Designing a minibinder against a Dietzia VapC toxin

A tryptophan on one of the target's helices is the landmark of this site, with a histidine and a leucine nearby and acidic residues off to one side. The target is a VapC family toxin from a type II toxin-antitoxin system in Dietzia, and the binder is a 65-residue helical miniprotein. All structures and binding outcomes here are predictions, with no affinity measurements behind them.

Target sequence: MTVLLDTHLILWWMSGSPGVGPRSRALLSSSPSRYCSAVSIWEIALKKSRGKLDVVDGFEDQIPSMGMTHLPIDATHAAAVSAVSLPHRDPFDQLLVAQAQVDGLRLLTADAAILSAGLEFVLDARE

Starting binder: SWLYDQAYKIFKEKGADAARAFVSSFMNTVLAFSIKYGDERAIRETKANHQEYLNIVDEFVKAAQ

A model of the two together, with the target as the first chain:
């Protein structure tokens, strides 16, 4: 099973000790692919530029060596955001959900707002 | 892990205080996400992981002596 990680899980993965439930830990360990969306790279870069996250310049080049695979965003993903209905309007979350739907991926997340939407392709990282 | 390797690189280039500051900045961001999501287990595990990395920097200092 291939999974798309939300930004929180990417940061956890980078630290080597993800705060996920036992089923999710097993899934991440056994998966052939863990996708890192360009959306998450954008969110991290914005937090860095605003002084809210300290990551080295060029960290995105290190993603493959951490066992994650870059996943691009295109116009189809962006257009699909209009069909996403979440309890909050976080644009990063909206685009991530849209990408998972368009690309036929499972989104792994611990975000209660995303989980509450009841989307069948969303997996609960707490389990 | 990437964080371990970065902490060690910063320790070698800039010293222990810089490595600790880097680890804390990173872990505080992870913690902010855990709080935003309301995930009590993730909050607890992030705090423990933060302390584990601070202990790792202490070990870098010990090994360098």
């Amino acid at each position: 099973m291939t999974v798309l990680l939300d930004t929180h899980l990417i940061l956890w993965w980078m630290s080597g000790s993800p705060g996920v439930g036992p089923r999710s830990r097993a899934l991440l360990s056994s998966s052939p692919s863990r996708y890192c969306s360009a959306v998450s790279i954008w969110e991290i870069a914005l937090k860095k530029s605003r002084g809210k996250l300290d990551v080295v310049d060029g960290f995105e080049d290190q993603i493959p060596s951490m066992g994650m695979t870059h996943l691009p965003i295109d116009a189809t993903h962006a257009a699909a955001v209009s069909a996403v209905s979440l309890p909050h309007r976080d644009p990063f979350d909206q685009l991530l959900v849209a990408q998972a739907q368009v690309d036929g991926l499972r989104l792994l997340t611990a975000d209660a707002a995303i989980l509450s939407a009841g989307l069948e392709f969303v997996l609960d990282a707490r389990e | 892990s990437w964080l371990y390797d970065q902490a060690y690189k910063i320790f070698k280039e800039k010293g222990a205080d810089a490595a600790r500051a880097f680890v804390s900045s990173f872990m505080n961001t992870v913690l902010a996400f855990s709080i935003k999501y309301g995930d009590e287990r993730a909050i607890r595990e992030t705090k423990a992981n933060h302390q584990e990395y601070l202990n790792i920097v202490d070990e870098f200092v010990k090994a360098a002596q």

Each candidate is built on, and compared with, the baseline, meaning the best design so far. Substitutions are always in the binder.

1. According to the structural model, Trp2→Met decreases binding. In helix 1, Trp2 lies against the target's Met14, Val55, Gln62 and Met66, with a hydrogen bond to Gln62 and a backbone one to Met14. Methionine reaches target Phe59 but gives up Val55 and those hydrogen bonds. A thin, flexible chain probably fills this largely hydrophobic patch less well than an indole ring.

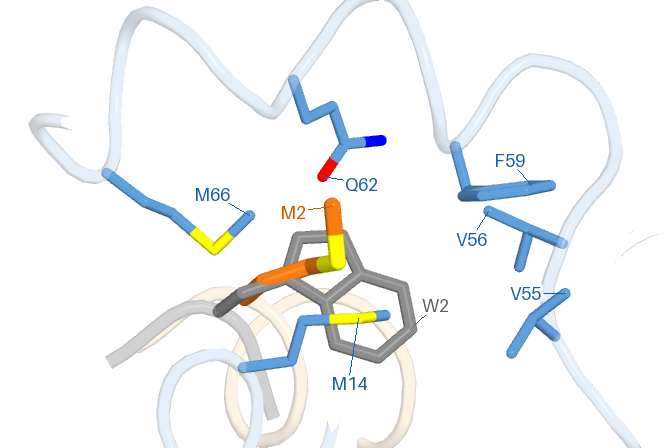
Trp2→Met beside target Met14, Val55, Gln62 and Met66, with the old side chain gray, the new one orange and target residues blue. The close-ups each come from a single predicted structure, whose polar contacts are dashed; the discussion ignores those that don't recur across predictions.

2. On this prediction, Gln6→Arg, Phe33→Leu and Ala42→Pro together would make binding weaker. The candidate cannot be placed reliably, so only the old contacts are known. Gln6 grazes the target, Phe33 nestles among target Thr7, His8, Leu11, Glu43 and Lys47, and Ala42 rests on target Trp12. Losing the ring could hurt, as could a proline in helix 3, but the effects cannot be separated.

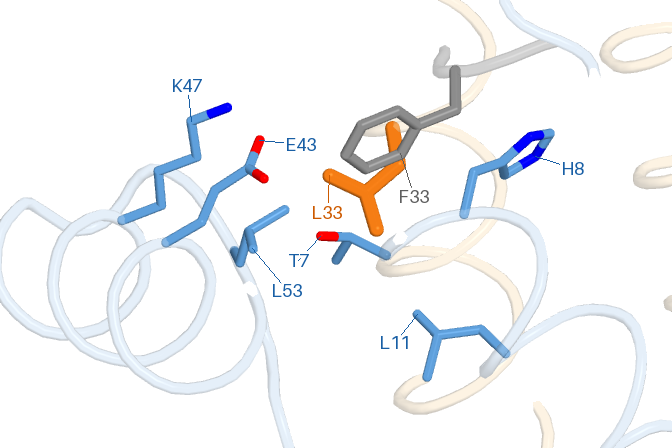
Phe33→Leu with target Thr7, His8, Leu11, Glu43, Lys47 and Leu53.

3. When introduced into this binder, Gln6→Glu, Ser34→Met and Glu45→Gln are predicted to impair binding severely. No dependable binding geometry emerges. Gln6 and Glu45 are peripheral, whereas Ser34 in helix 2 hydrogen-bonds to target His8. Methionine is bulkier and a poor hydrogen-bond partner, which makes it a suspect, though an unproven one.

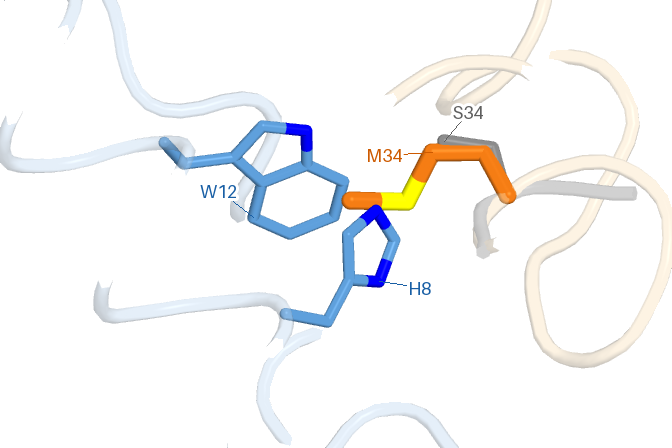
Ser34→Met near target His8 and Trp12, with the variant overlaid on the earlier design's pose.

4. Binding under Val30→Gly and Tyr37→Met is predicted to be greatly impaired, and the model cannot settle on a placement. In helix 2, Val30 covers target Leu11, while Tyr37 hydrogen-bonds to target Asp6 and leans on His8, Ala110 and Asp111. Glycine removes a hydrophobic side chain and tends to loosen helices, and methionine lacks tyrosine's hydroxyl. Either could contribute.

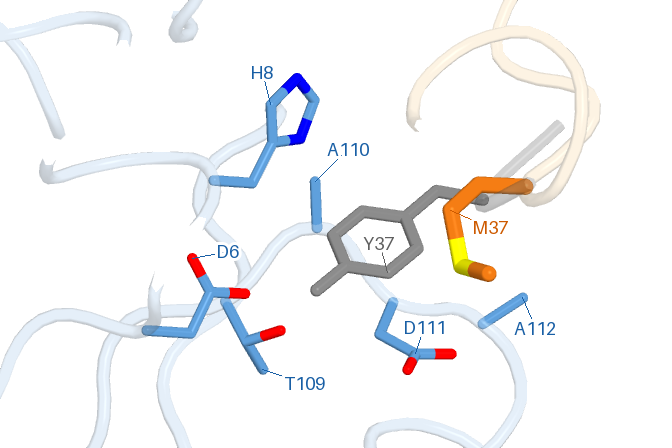
Tyr37→Met near target Asp6, His8, Ala110 and Asp111, with the variant overlaid on the earlier design's pose.

5. According to the structural model, Asn49→Leu increases binding. Asn49 in helix 3 hydrogen-bonds to target Ser15, whereas leucine only brushes Ser15 and Ser17, and binder Ser25 also loses its packing against target Asp54. These contacts do not explain the gain, although leucine's greater liking for helices may help. Leu49 joins the baseline.

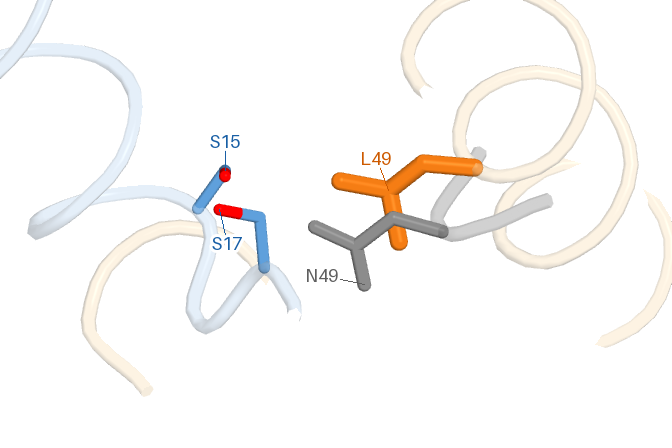
Asn49→Leu beside target Ser15 and Ser17.

6. On this prediction, Ser34→Asp would make binding essentially no different. Aspartate keeps the hydrogen bond to target His8 and adds one to Trp12, and binder Leu49 settles against target Ser15. Meanwhile, binder Val30 loses contact with Trp12, and binder Asp39 with target Arg126. Gains and losses may simply cancel, and the baseline keeps serine.

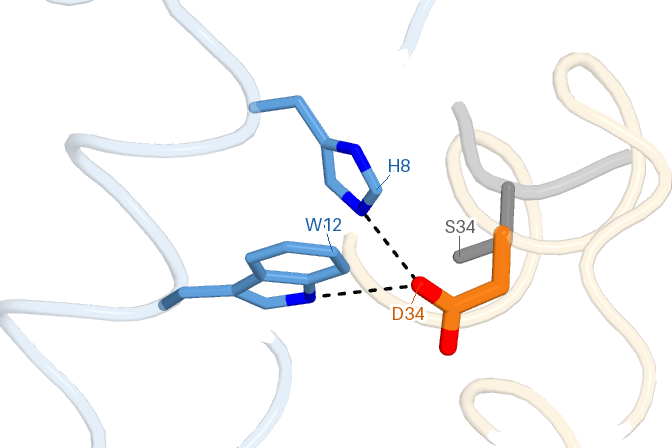
Ser34→Asp with target His8 and Trp12.

7. When introduced into this binder, Phe22→Asn, Arg41→Phe and Tyr53→Ser are expected to impair binding badly. The complex is too uncertain to show new contacts. In the baseline, Phe22 lies against target Asp54, Arg41 skims the stretch around target Gly19, and Tyr53 hydrogen-bonds to the backbone of target Ser15. Serine may be too short to make that bond, but no single substitution can be blamed.

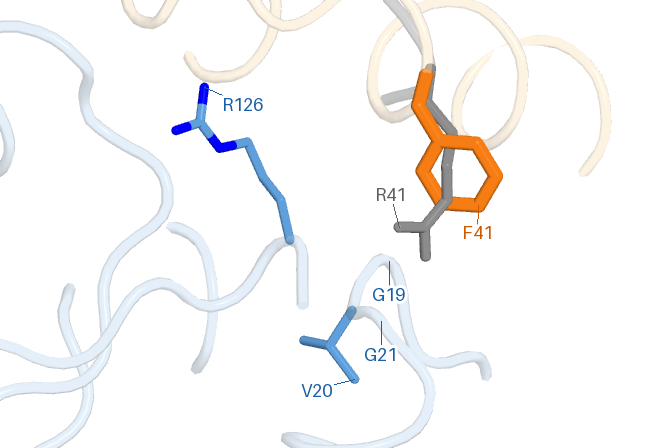
Arg41→Phe near target Gly19, Val20, Gly21 and Arg126.

8. Binding under Ser34→Asp and Tyr37→Lys is predicted to be improved. Asp34 again hydrogen-bonds to target His8 and Trp12. Lys37 trades tyrosine's hydrogen bond to target Asp6 and its contacts with His8 and Ala110 for salt bridges to Asp93 and Asp111. Since Asp34 alone is neutral in candidate 6, the gain probably comes from putting a positive charge in this acidic patch, perhaps with the aspartate's help. Both substitutions enter the baseline.

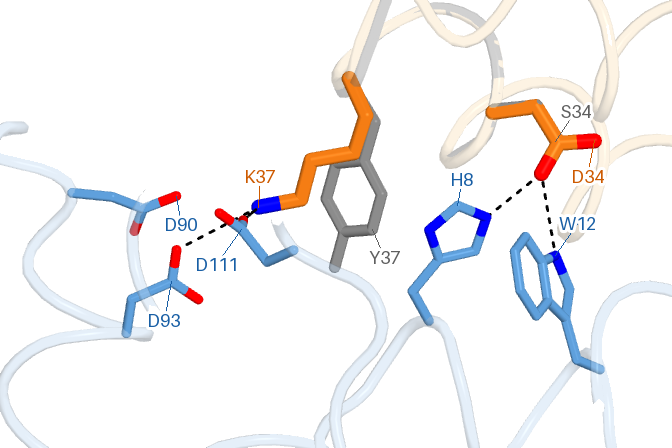
Tyr37→Lys and Ser34→Asp with target His8, Trp12, Asp90, Asp93 and Asp111, the old binder overlaid on the new pose.

9. According to the structural model, Phe33→Leu, this time alone, decreases binding. The phenyl ring in helix 2 spans target Thr7, His8, Leu11, Glu43 and Lys47, but leucine reaches only His8. A new hydrogen bond from binder Arg41 to the backbone of target Gly19 does not compensate. Hydrophobicity alone seems insufficient for this pocket.

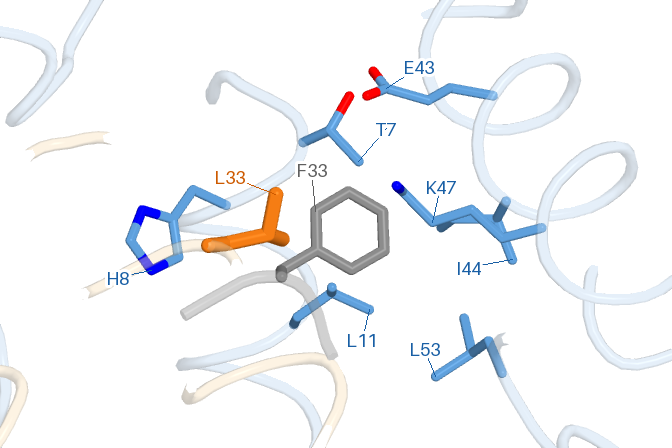
Phe33→Leu among target Thr7, His8, Leu11, Glu43 and Lys47.

10. On this prediction, Phe33→Met would make binding much weaker. Methionine keeps target Thr7, His8 and Leu11 but misses Glu43 and Lys47. Although the Arg41 bond appears again, binder Ser25, Asp34 and Lys37 lose their polar links to target Asp54, Trp12 and Asp93, respectively. Methionine thus touches more of the pocket than leucine yet fares worse, suggesting that the rigid ring also helps seat the rest of helix 2.

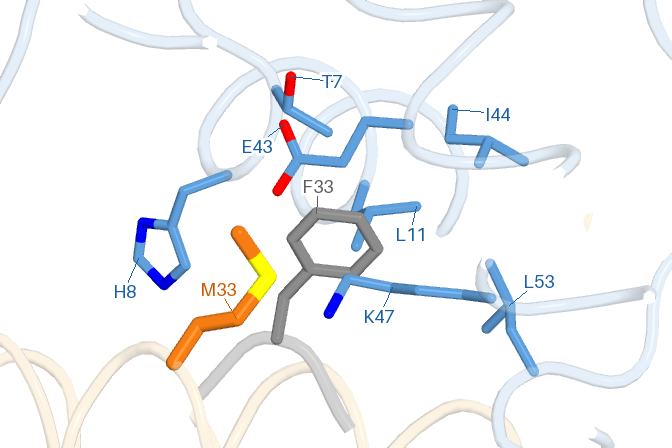
Phe33→Met among target Thr7, His8, Leu11, Glu43 and Lys47.

11. When introduced into this binder, Lys37→His is predicted to impair binding sharply. Histidine hydrogen-bonds to target His8 and touches Ala110 and Asp111, much as tyrosine sits, but the salt bridges to Asp93 and Asp111 disappear. Binder Ser25 and Leu49 also lose contacts. Being shorter and mostly uncharged at neutral pH, histidine is presumably a poor stand-in for lysine among these carboxylates.

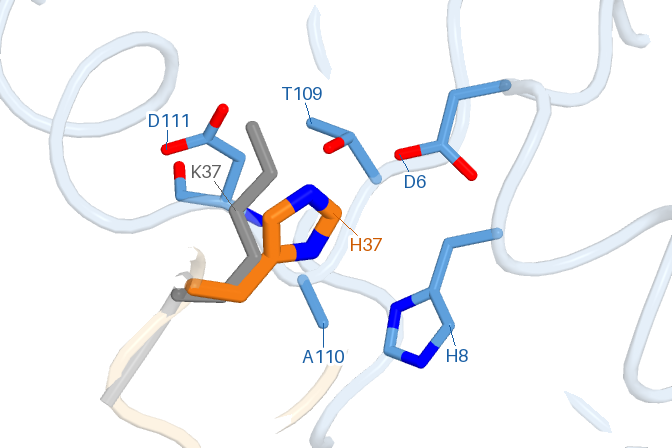
Lys37→His with target Asp6, His8, Ala110 and Asp111, the old binder overlaid on the new pose.

12. Binding under Tyr53→His is predicted to be improved. From helix 3, both side chains hydrogen-bond to the backbone of target Ser15, so the contacts offer no explanation. The smaller ring may just make the same bond more comfortably. His53 is carried forward.

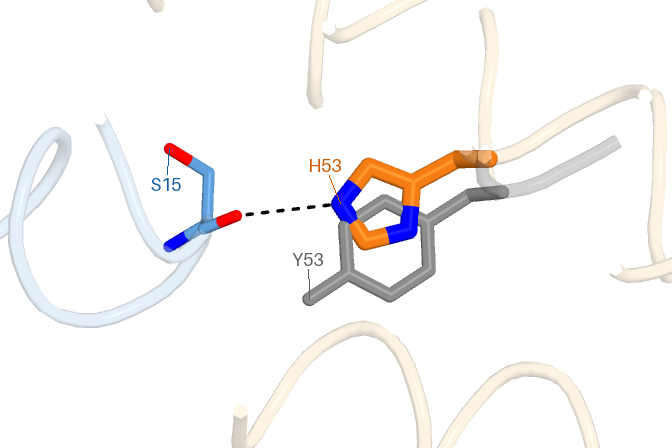
Tyr53→His beside target Ser15.

13. According to the structural model, Leu3→Ala, Ser24→Asn and Asp34→Ser together decrease binding greatly. Ala3 keeps the backbone hydrogen bond with target Met14 but no longer covers Ser15, and binder His53 loses its bond to that serine. Ser34 holds target His8 but not Trp12, position 24 stays clear of the target, and binder Lys36 gains a salt bridge to target Glu43. Weakened contact around Ser15 is a plausible cause, but the other substitutions may share the blame.

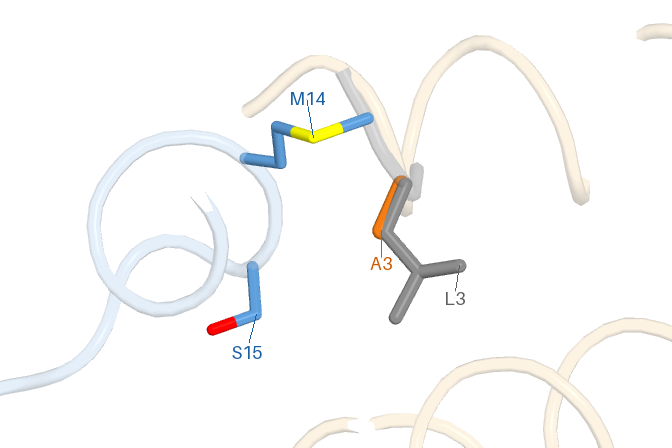
Leu3→Ala beside target Met14 and Ser15.

14. On this prediction, Phe26→Ile, Glu52→Gln and Ile56→Ser together would make binding stronger. Phe26 in helix 2 presses on target Leu11, Met14 and Ser15, while isoleucine merely grazes Met14. Positions 52 and 56 in helix 3 have no lasting target contact before or after. Binder Trp2 exchanges its hydrogen bonds to target Met14 and Gln62 for one to Ser65, and binder Ser25 gains one to the backbone of target Val56. The smaller side chain may let the binder reseat, but none of the three can be credited individually. All pass into the baseline.

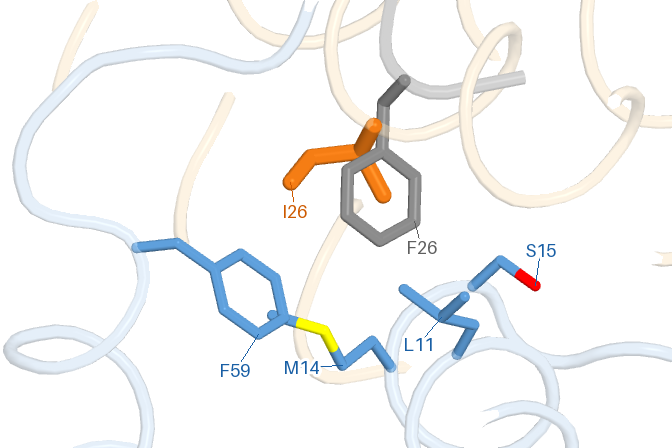
Phe26→Ile with target Leu11, Met14, Ser15 and Phe59.

15. When introduced into this binder, Phe22→Asn is predicted to have no real effect on binding. Phe22 in helix 2 now rests on target Val56, which asparagine hardly reaches. That contact appears dispensable here, hinting that this substitution is not the main trouble in candidate 7, although the baseline differs. Phe22 stays.

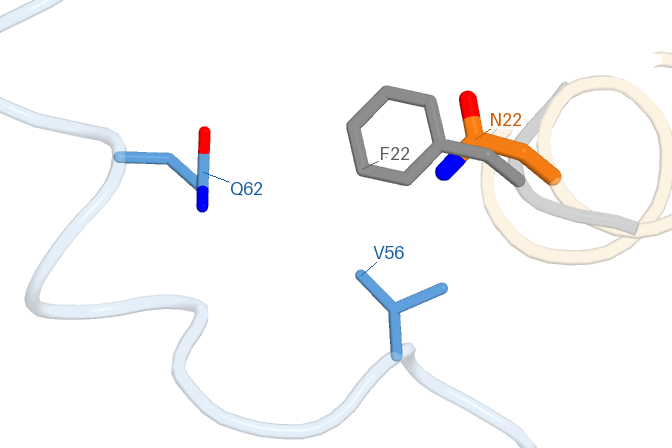
Phe22→Asn near target Val56 and Gln62.

16. Binding under Ile26→Phe, Val30→Ala and Phe33→Leu is predicted to be heavily impaired. Phe26 regains target Leu11, Met14 and Ser15, and Ala30 still touches Leu11. Leu33 keeps target Thr7 and His8 and picks up Lys47, but loses Leu11, Glu43 and Leu53. Binder Asp34 also loses its hydrogen bond to His8, and new contacts elsewhere do not rescue the design. Candidate 9 makes Leu33 a likely contributor, though the other two may add to the damage.

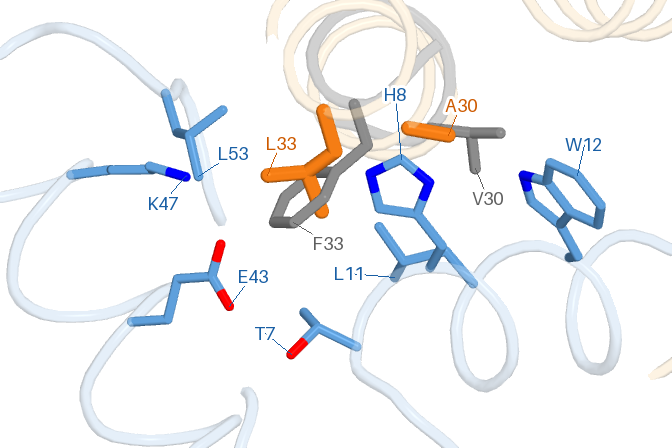
Phe33→Leu and Val30→Ala with target Thr7, His8, Leu11, Trp12, Glu43, Lys47 and Leu53.

The best design overall is candidate 14, which carries Phe26→Ile, Ser34→Asp, Tyr37→Lys, Asn49→Leu, Glu52→Gln, Tyr53→His and Ile56→Ser. Its interface is modelled with confidence, and it is predicted to bind far better than the starting design.

Final binder: SWLYDQAYKIFKEKGADAARAFVSSIMNTVLAFDIKKGDERAIRETKALHQQHLNSVDEFVKAAQ

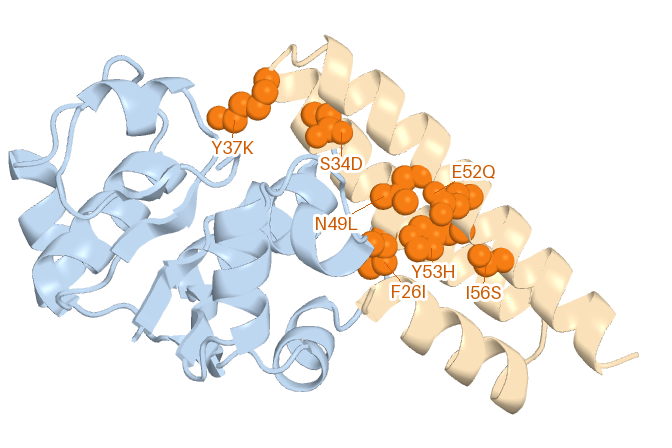
The whole final complex, with the target pale blue, the binder pale orange and side chains that differ from the start as orange spheres.

The predictions favor a binder with two aromatic anchors and a well-placed positive charge. Phe33 fills the pocket formed by target Thr7, His8, Leu11, Glu43 and Leu53, and Trp2 covers target Met14, Gln62 and Met66. Lys37 pairs with target Asp111, flanked by salt bridges from binder Lys36 to target Asp90 and from binder Asp39 to target Arg126.

Around these, the favored design has a small hydrogen-bonding residue at position 34, where aspartate reaches target His8 and Trp12, and valine at position 30 over target Leu11. Binder Leu3, Leu49 and His53 gather around target Ser15, the leucines supplying nonpolar contact and the histidine a hydrogen bond to its backbone. Position 22 tolerates asparagine, and position 26 need not be aromatic, at least alongside Gln52 and Ser56.

The predictions argue against replacing Phe33 with leucine or methionine, Trp2 with methionine, or Lys37 with histidine. Shrinking Leu3 or Val30 and putting proline in helix 3 also look risky, though those are tried only in combination with other substitutions.